Interviewer: Our target is a Trm112 family protein from unclassified Spartobacteria: MPTPEYSSLFICPQTGKKLRQATSEELESLRASGEQNLDAAWIRSDLAVAYPVRKGIPLLVPGEAIPLQSKPPTPKENLSHD

The starting design is a 76-residue minibinder: SEEEERLAAEAEALVEEAEKVPSGGSPELAKAKKDILKNYKYVKKNKKKMPRKDRRGAIKSLKETSKNYLKAVKDA

Folding the sequences together gives this model.
């Protein structure tokens, strides 16, 4: 029997769904969308929200939830933006 | 409310139990224990400043996560 994974122990404070730690790619995507000072993030199993880890502290609070983009990216805007 | 205070006391008791129980040499369980305690400390420090909904949700998460940790340690 495999032992439970570390990430499978953590529970979303909003929905009760399981969380997992974001991959490096997911973390970089959150940073690119404008989230600052992320040491890591927790991803909800339905891929709808993330919870930030700031200064090593997991902010597992409903009000800290960050909506995730599960849809294709919006059409590309002009790269030279004012 | 008295129901929120009971929920908070129950969650606190489970986190304190988790703190006392060794992680059994598993690096993954040791990391989980550390993160549970960090989140608990944050919630406890900010409890009075949180909206009720945020406080209730955070406490529920701590309760269930701590239960999961304790079960995993017993099963390991």
């Amino acid at each position: 029997m495999p032992t439970p994974e570390y990430s499978s122990l953590f529970i979303c404070p909003q929905t009760g769904k399981k969380l997992r730690q974001a991959t490096s790619e997911e973390l970089e995507s959150l940073r690119a969308s404008g989230e600052q000072n992320l040491d890591a993030a927790w991803i909800r199993s339905d891929l709808a929200v993330a919870y930030p880890v700031r200064k090593g502290i997991p902010l597992l609070v409903p009000g800290e939830a960050i909506p995730l983009q599960s849809k294709p990216p919006t059409p590309k805007e002009n790269l030279s933006h004012d | 409310s008295e129901e929120e205070e009971r929920l908070a006391a129950e969650a606190e008791a489970l986190v304190e139990e988790a703190e006392k129980v060794p992680s059994g040499g598993s690096p993954e369980l040791a990391k989980a224990k550390k993160d549970i305690l960090k989140n608990y400390k944050y919630v406890k420090k900010n409890k009075k400043k949180m909206p009720r909904k945020d406080r209730r949700g955070a406490i529920k998460s701590l309760k269930e996560t701590s239960k999961n940790y304790l079960k995993a340690v017993k099963d390991a």

Where do they meet?

Designer: Binder helices 2 and 3 cover a largely hydrophobic patch, formed mainly by the target's Y6 to P13 and G56 to G63. Much of it is loop, with backbone available for hydrogen bonds. All structures and binding effects here are computed, so they are plausible guesses rather than measurements.

Interviewer: With that design as the baseline, which way do the binder changes Y42I and D54S push binding?

Designer: Sharply downward, in the prediction. Y42 lies against target I57, L59 and V61, while D54 touches target V61 and P62 and hydrogen-bonds to the G63 backbone. The variant cannot be placed reliably, but losing the broad ring and that bond may both hurt.

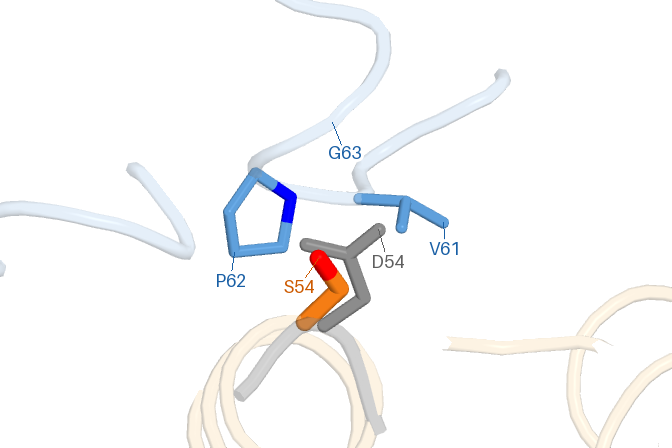
D54S laid onto the earlier pose near target V61, P62 and G63, with the old side chain gray, the new orange and the target blue. Each close-up shows one of several predicted models, with close polar atoms joined by dashes; the text goes by what most predictions agree on, which may be fewer bonds.

Interviewer: True or false: M50K, E64F and A72V together would outperform the baseline.

Designer: False, predicted binding is far weaker. Binder position 50 trades contact with target V61 for a salt bridge to the target's E64. The binder's F64 and V72 still meet target I11 and P4 respectively, so the contacts hardly explain so large a drop.

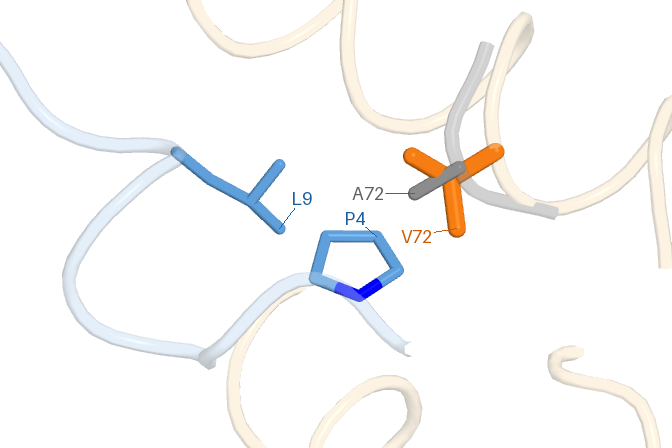
A72V beside target P4 and L9.

Interviewer: Is weaker binding predicted for K38E with A58F?

Designer: Yes, much weaker binding is predicted, with no dependable placement. Glutamate cannot donate K38's hydrogen bond to the target's G56 backbone, and phenylalanine may not fit where A58 meets target V61.

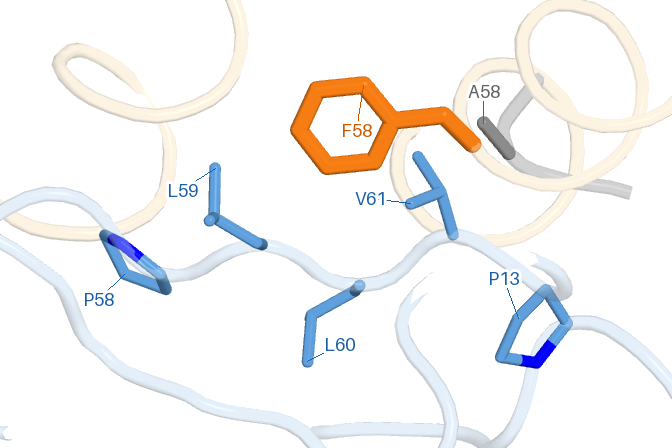
A58F near target P13 and P58 through V61.

Interviewer: In which direction do L29W, G57Y and T65Y move binding?

Designer: Downward, as modelled. W29 reaches target T3 and P4, and Y57 spreads across both target loops, hydrogen-bonding to target Y51. However, binder positions 61 and 65 lose their bonds to the target's I11 backbone, so the added bulk may disturb the existing fit.

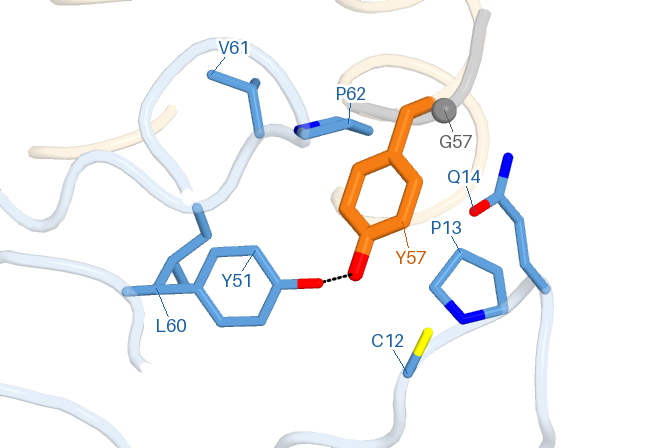
G57Y among target C12 through Q14, Y51 and L60 through P62.

Interviewer: True or false: E28D, L29M and Y42I would beat the baseline.

Designer: False, they are predicted to fall far short, and the binder's position is uncertain. E28 rests against target Y6, while L29 only grazes target L9. Y42I recurs here, which suggests the ring matters without proving it.

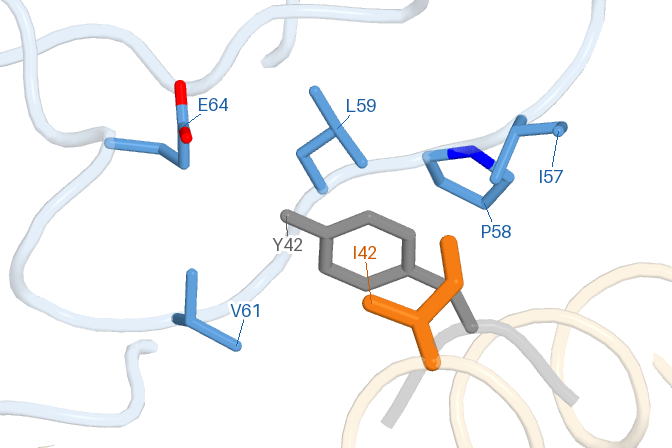
Y42I near target I57, L59 and V61.

Interviewer: Is the variant with D54N and A58Q expected to bind less well?

Designer: Yes, far weaker binding is expected. Q58 gains a hydrogen bond to the target's L60 backbone, but N54 loses target V61 and the G63 bond, keeping only P62. The longer residue at 58 may displace its helical neighbour.

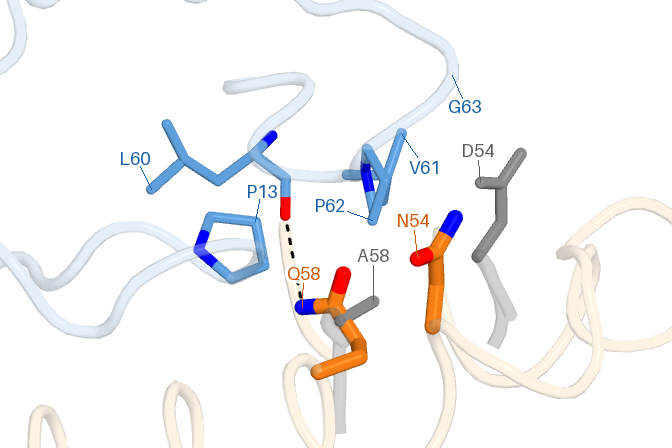
A58Q and D54N near target P13 and L60 through G63.

Interviewer: Where do V21T, S61V and T65S take binding?

Designer: Upward, by prediction, and this becomes the baseline. Binder positions 61 and 65 give up their bonds to the target's I11 backbone, but the new valine nestles among target I11, P13 and L60, and S65 still touches target F10. T21 makes no lasting contact. Filling that hydrophobic recess plausibly outweighs the losses, which include binder N39's bond to the target's P58 backbone, though no change is isolated.

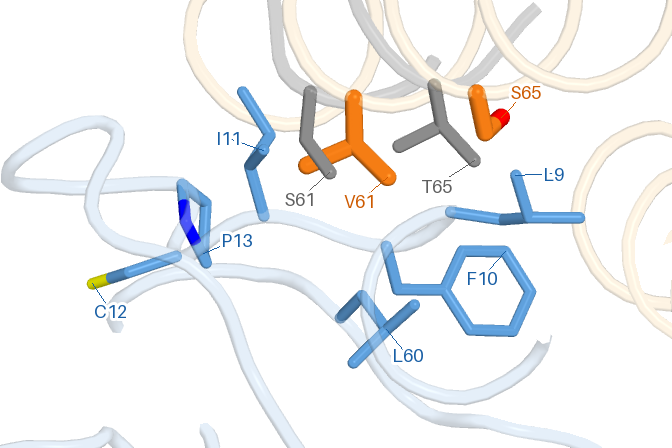
S61V and T65S beside target F10, I11, P13 and L60.

Interviewer: True or false: E28D with D54Y would improve on this baseline.

Designer: False, computed binding is far worse. D28 gains hydrogen bonding to target T3, but Y54 loses target V61 and the G63 backbone bond. A short acceptor seems to suit that spot better than a ring.

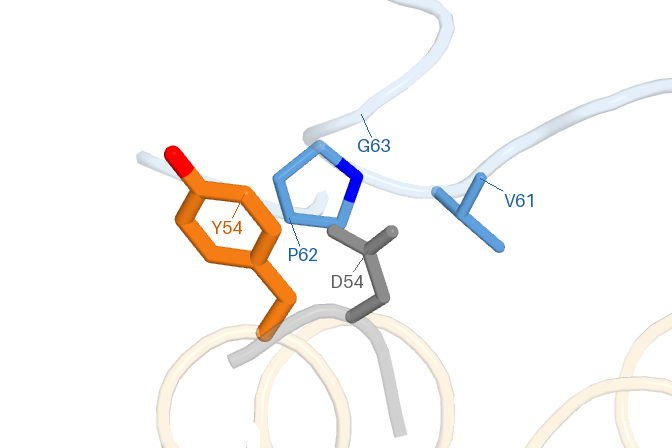
D54Y beside target V61, P62 and G63.

Interviewer: Would you anticipate a loss from K60R and S65N?

Designer: Yes, weaker binding is predicted. N65 restores a bond to the target's I11 backbone, while R60 merely brushes the loop where K60 leans on target I11. Recovering that bond is apparently not enough.

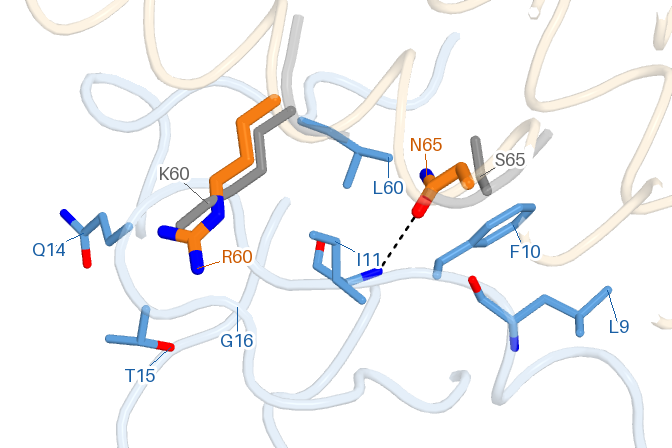
K60R and S65N near target F10, I11 and Q14 through G16.

Interviewer: Which way does binding go with V61I and S65Q?

Designer: Steeply down in the prediction, leaving no trustworthy arrangement. Both side chains grow, possibly overfilling the space beside target F10, I11, P13 and L60.

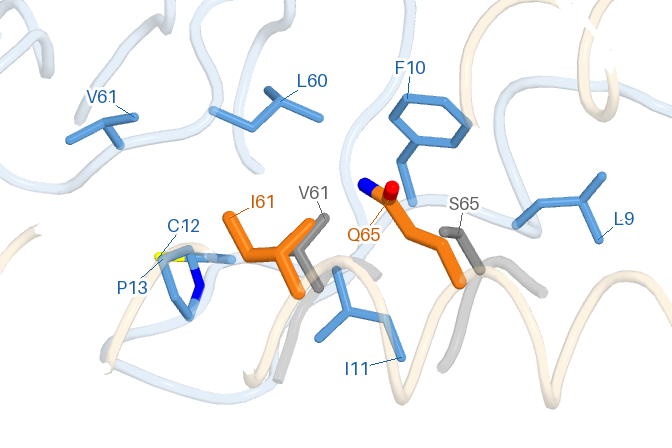
V61I and S65Q near target F10, I11, P13 and L60.

Interviewer: True or false: S65T with N68F would outperform the baseline.

Designer: False, it is predicted to do much worse, without a settled placement. Phenylalanine cannot replace N68's hydrogen bonds to the backbone of target S8 and L9. Threonine at 65 is accommodated in the starting design, but might fit differently beside the binder's V61.

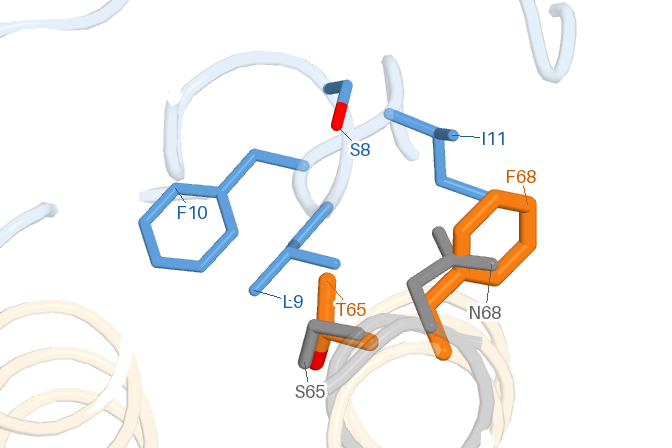
N68F and S65T beside target S8 through I11.

Interviewer: Is the variant with V61I and S65T predicted to bind less well?

Designer: Yes, much weaker binding is expected, and the contacts cannot be read reliably. Each change adds just a methyl group, hinting that room is tight between these positions and target F10 and I11.

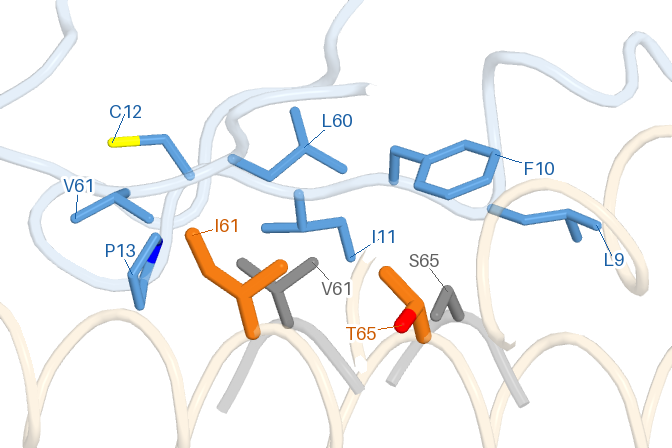
V61I and S65T near target F10, I11, P13 and L60.

Interviewer: In which direction do K31Q and A58L push binding?

Designer: Far downward, as computed, with no clear docking position. K31 hydrogen-bonds to target Y6, and A58 skims target L60 and V61. Leucine may crowd that loop, though replacing the lysine could also contribute.

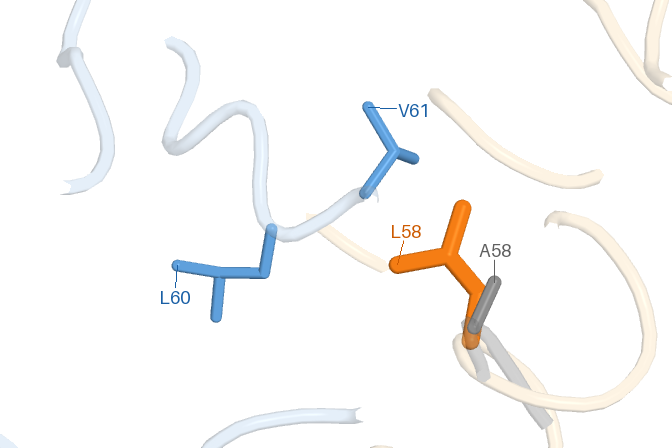
A58L beside target L60 and V61.

Interviewer: True or false: K60I, V61M and S65G would beat the baseline.

Designer: False, predicted binding falls greatly and the geometry is unresolved. This step replaces side chains touching target F10, I11, P13 and L60. Methionine may be too long for the valine's recess, and glycine may loosen helix 3.

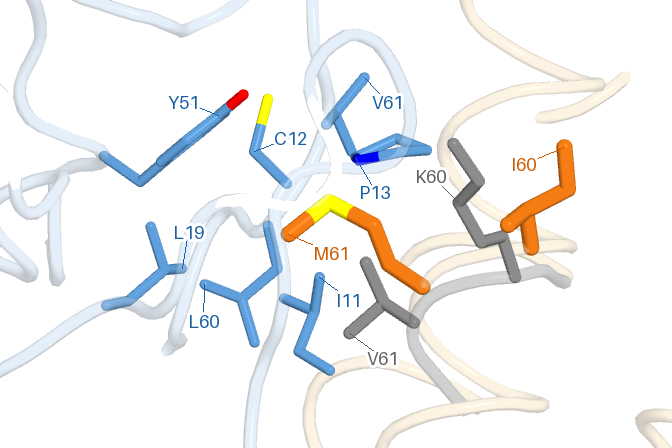
V61M and K60I near target I11, P13, Y51 and L60.

Interviewer: Are E64D, N68E and A72D expected to weaken binding?

Designer: Yes, that is the prediction. D64 pulls back from target I11, E68 loses the bond to the target's L9 backbone, and D72 loses target P4. Carboxylates cannot donate to backbone carbonyls and probably suit this nonpolar edge poorly.

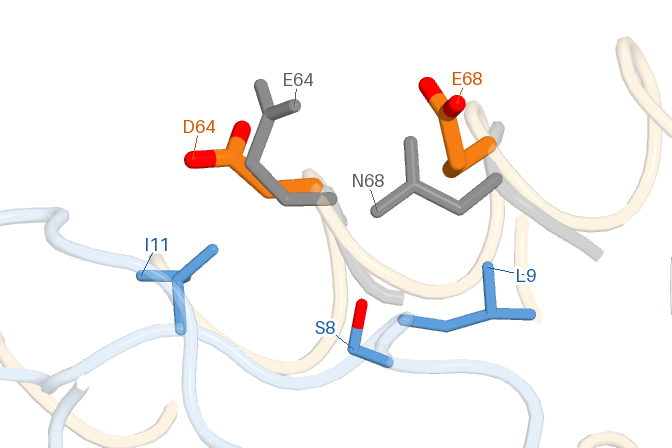
N68E and E64D beside target S8, L9 and I11.

Interviewer: Where do K31L and N39L take binding?

Designer: Upward, as modelled, and both join the baseline. L31 gives up the hydrogen bond to target Y6, while L39 settles against target L60, which N39 only grazes. That hydrophobic pairing is a plausible source of the gain, though the changes are not separated.

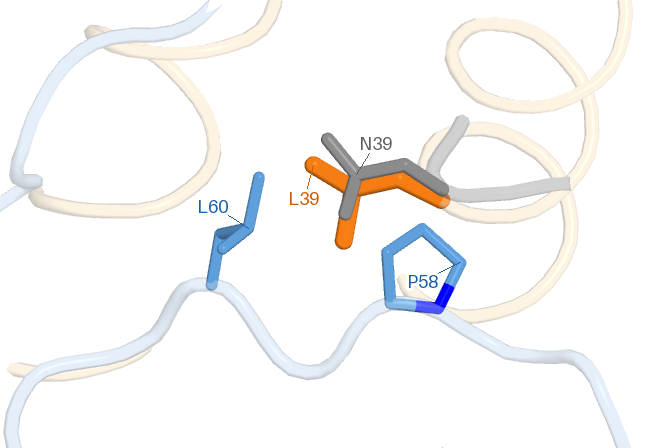
N39L beside target P58 and L60.

Interviewer: True or false: L31K, A58S and K60R would improve on this baseline.

Designer: False, they are predicted to underperform. K31 touches target Y6, R60 bonds to the target's Q14 backbone, and S58 makes only glancing contact. Meanwhile, position 60 leaves target I11 and L39 leaves target L60, perhaps a poor trade.

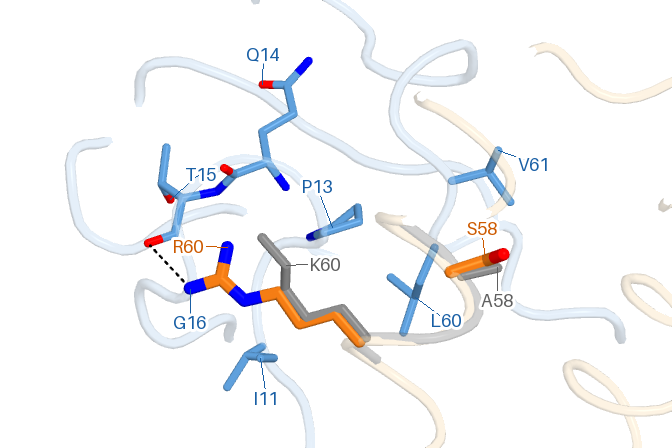
K60R and A58S near target I11, Q14, L60 and V61.

Interviewer: Is weaker binding expected from A58L with N68F?

Designer: Yes, a decline is predicted. L58 meets target P13, L60 and V61, and F68 meets target P4, S8 and L9, without the backbone bond. The binder shifts, separating its I36 from target F10, K38 from target G56 and L39 from target L60. The bulk seems to be accommodated at helix 2's expense.

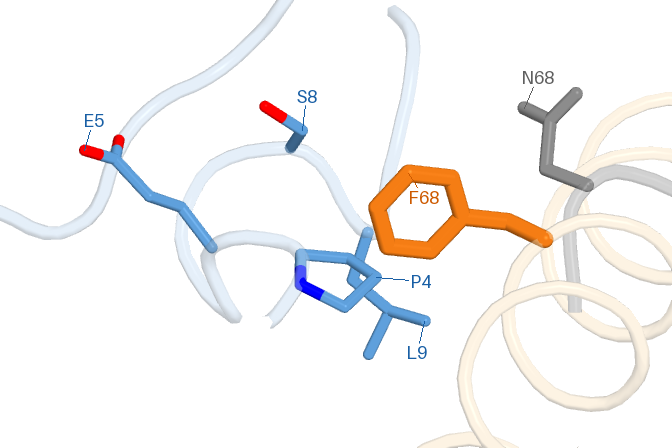
N68F beside target P4, E5, S8 and L9.

Interviewer: Which way do G57W and E64Y push binding?

Designer: Strongly downward, by prediction. W57 covers target C12 through Q14 and P62, and Y64 spans target L9 through I11. But D35 loses target F10, L39 loses target L60 and D54 loses target P62, suggesting the rings prop the interface apart.

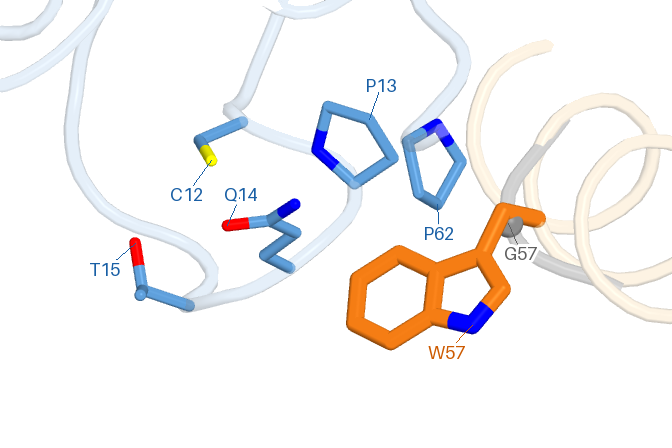
G57W beside target C12 through T15 and P62.

Interviewer: Which design comes out best overall?

Designer: The one carrying V21T, K31L, N39L, S61V and T65S, with a confidently modelled interface and better predicted binding than the start: SEEEERLAAEAEALVEEAEKTPSGGSPELALAKKDILKLYKYVKKNKKKMPRKDRRGAIKVLKESSKNYLKAVKDA

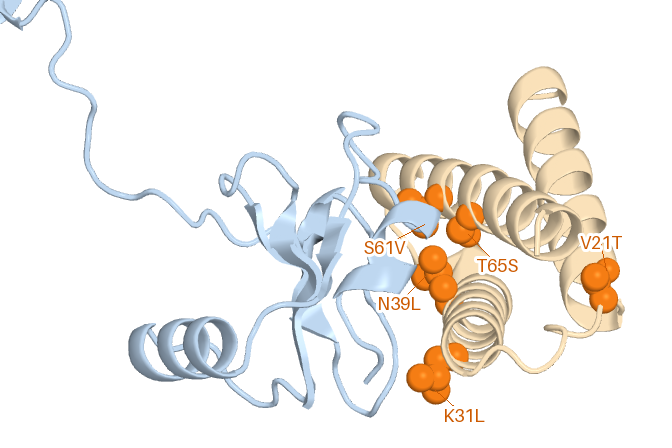
The whole final complex, with the target pale blue, the binder pale orange and side chains that differ from the start as orange spheres.

Interviewer: What does this target want from a binder?

Designer: The predictions favor modest hydrophobic side chains at the centre: binder L39 against target L60, binder V61 among target I11, P13 and L60, and binder I36 against target F10. Around them, they favor the Y42 ring over target I57 and L59, and the long chains of binder K60 and E64 along target I11. Polar groups anchor the rim, with binder D35 bonding to target Y6, and binder K38, D54 and N68 to the backbone of target G56, G63 and L9 respectively.

They also favor keeping binder G57, A58 and S65 small. Every step combines changes, so these individual preferences remain inferences. What the predictions discourage is adding aromatic bulk along helix 3, enlarging the binder's V61, or replacing D54 or N68, even when new contacts appear in return.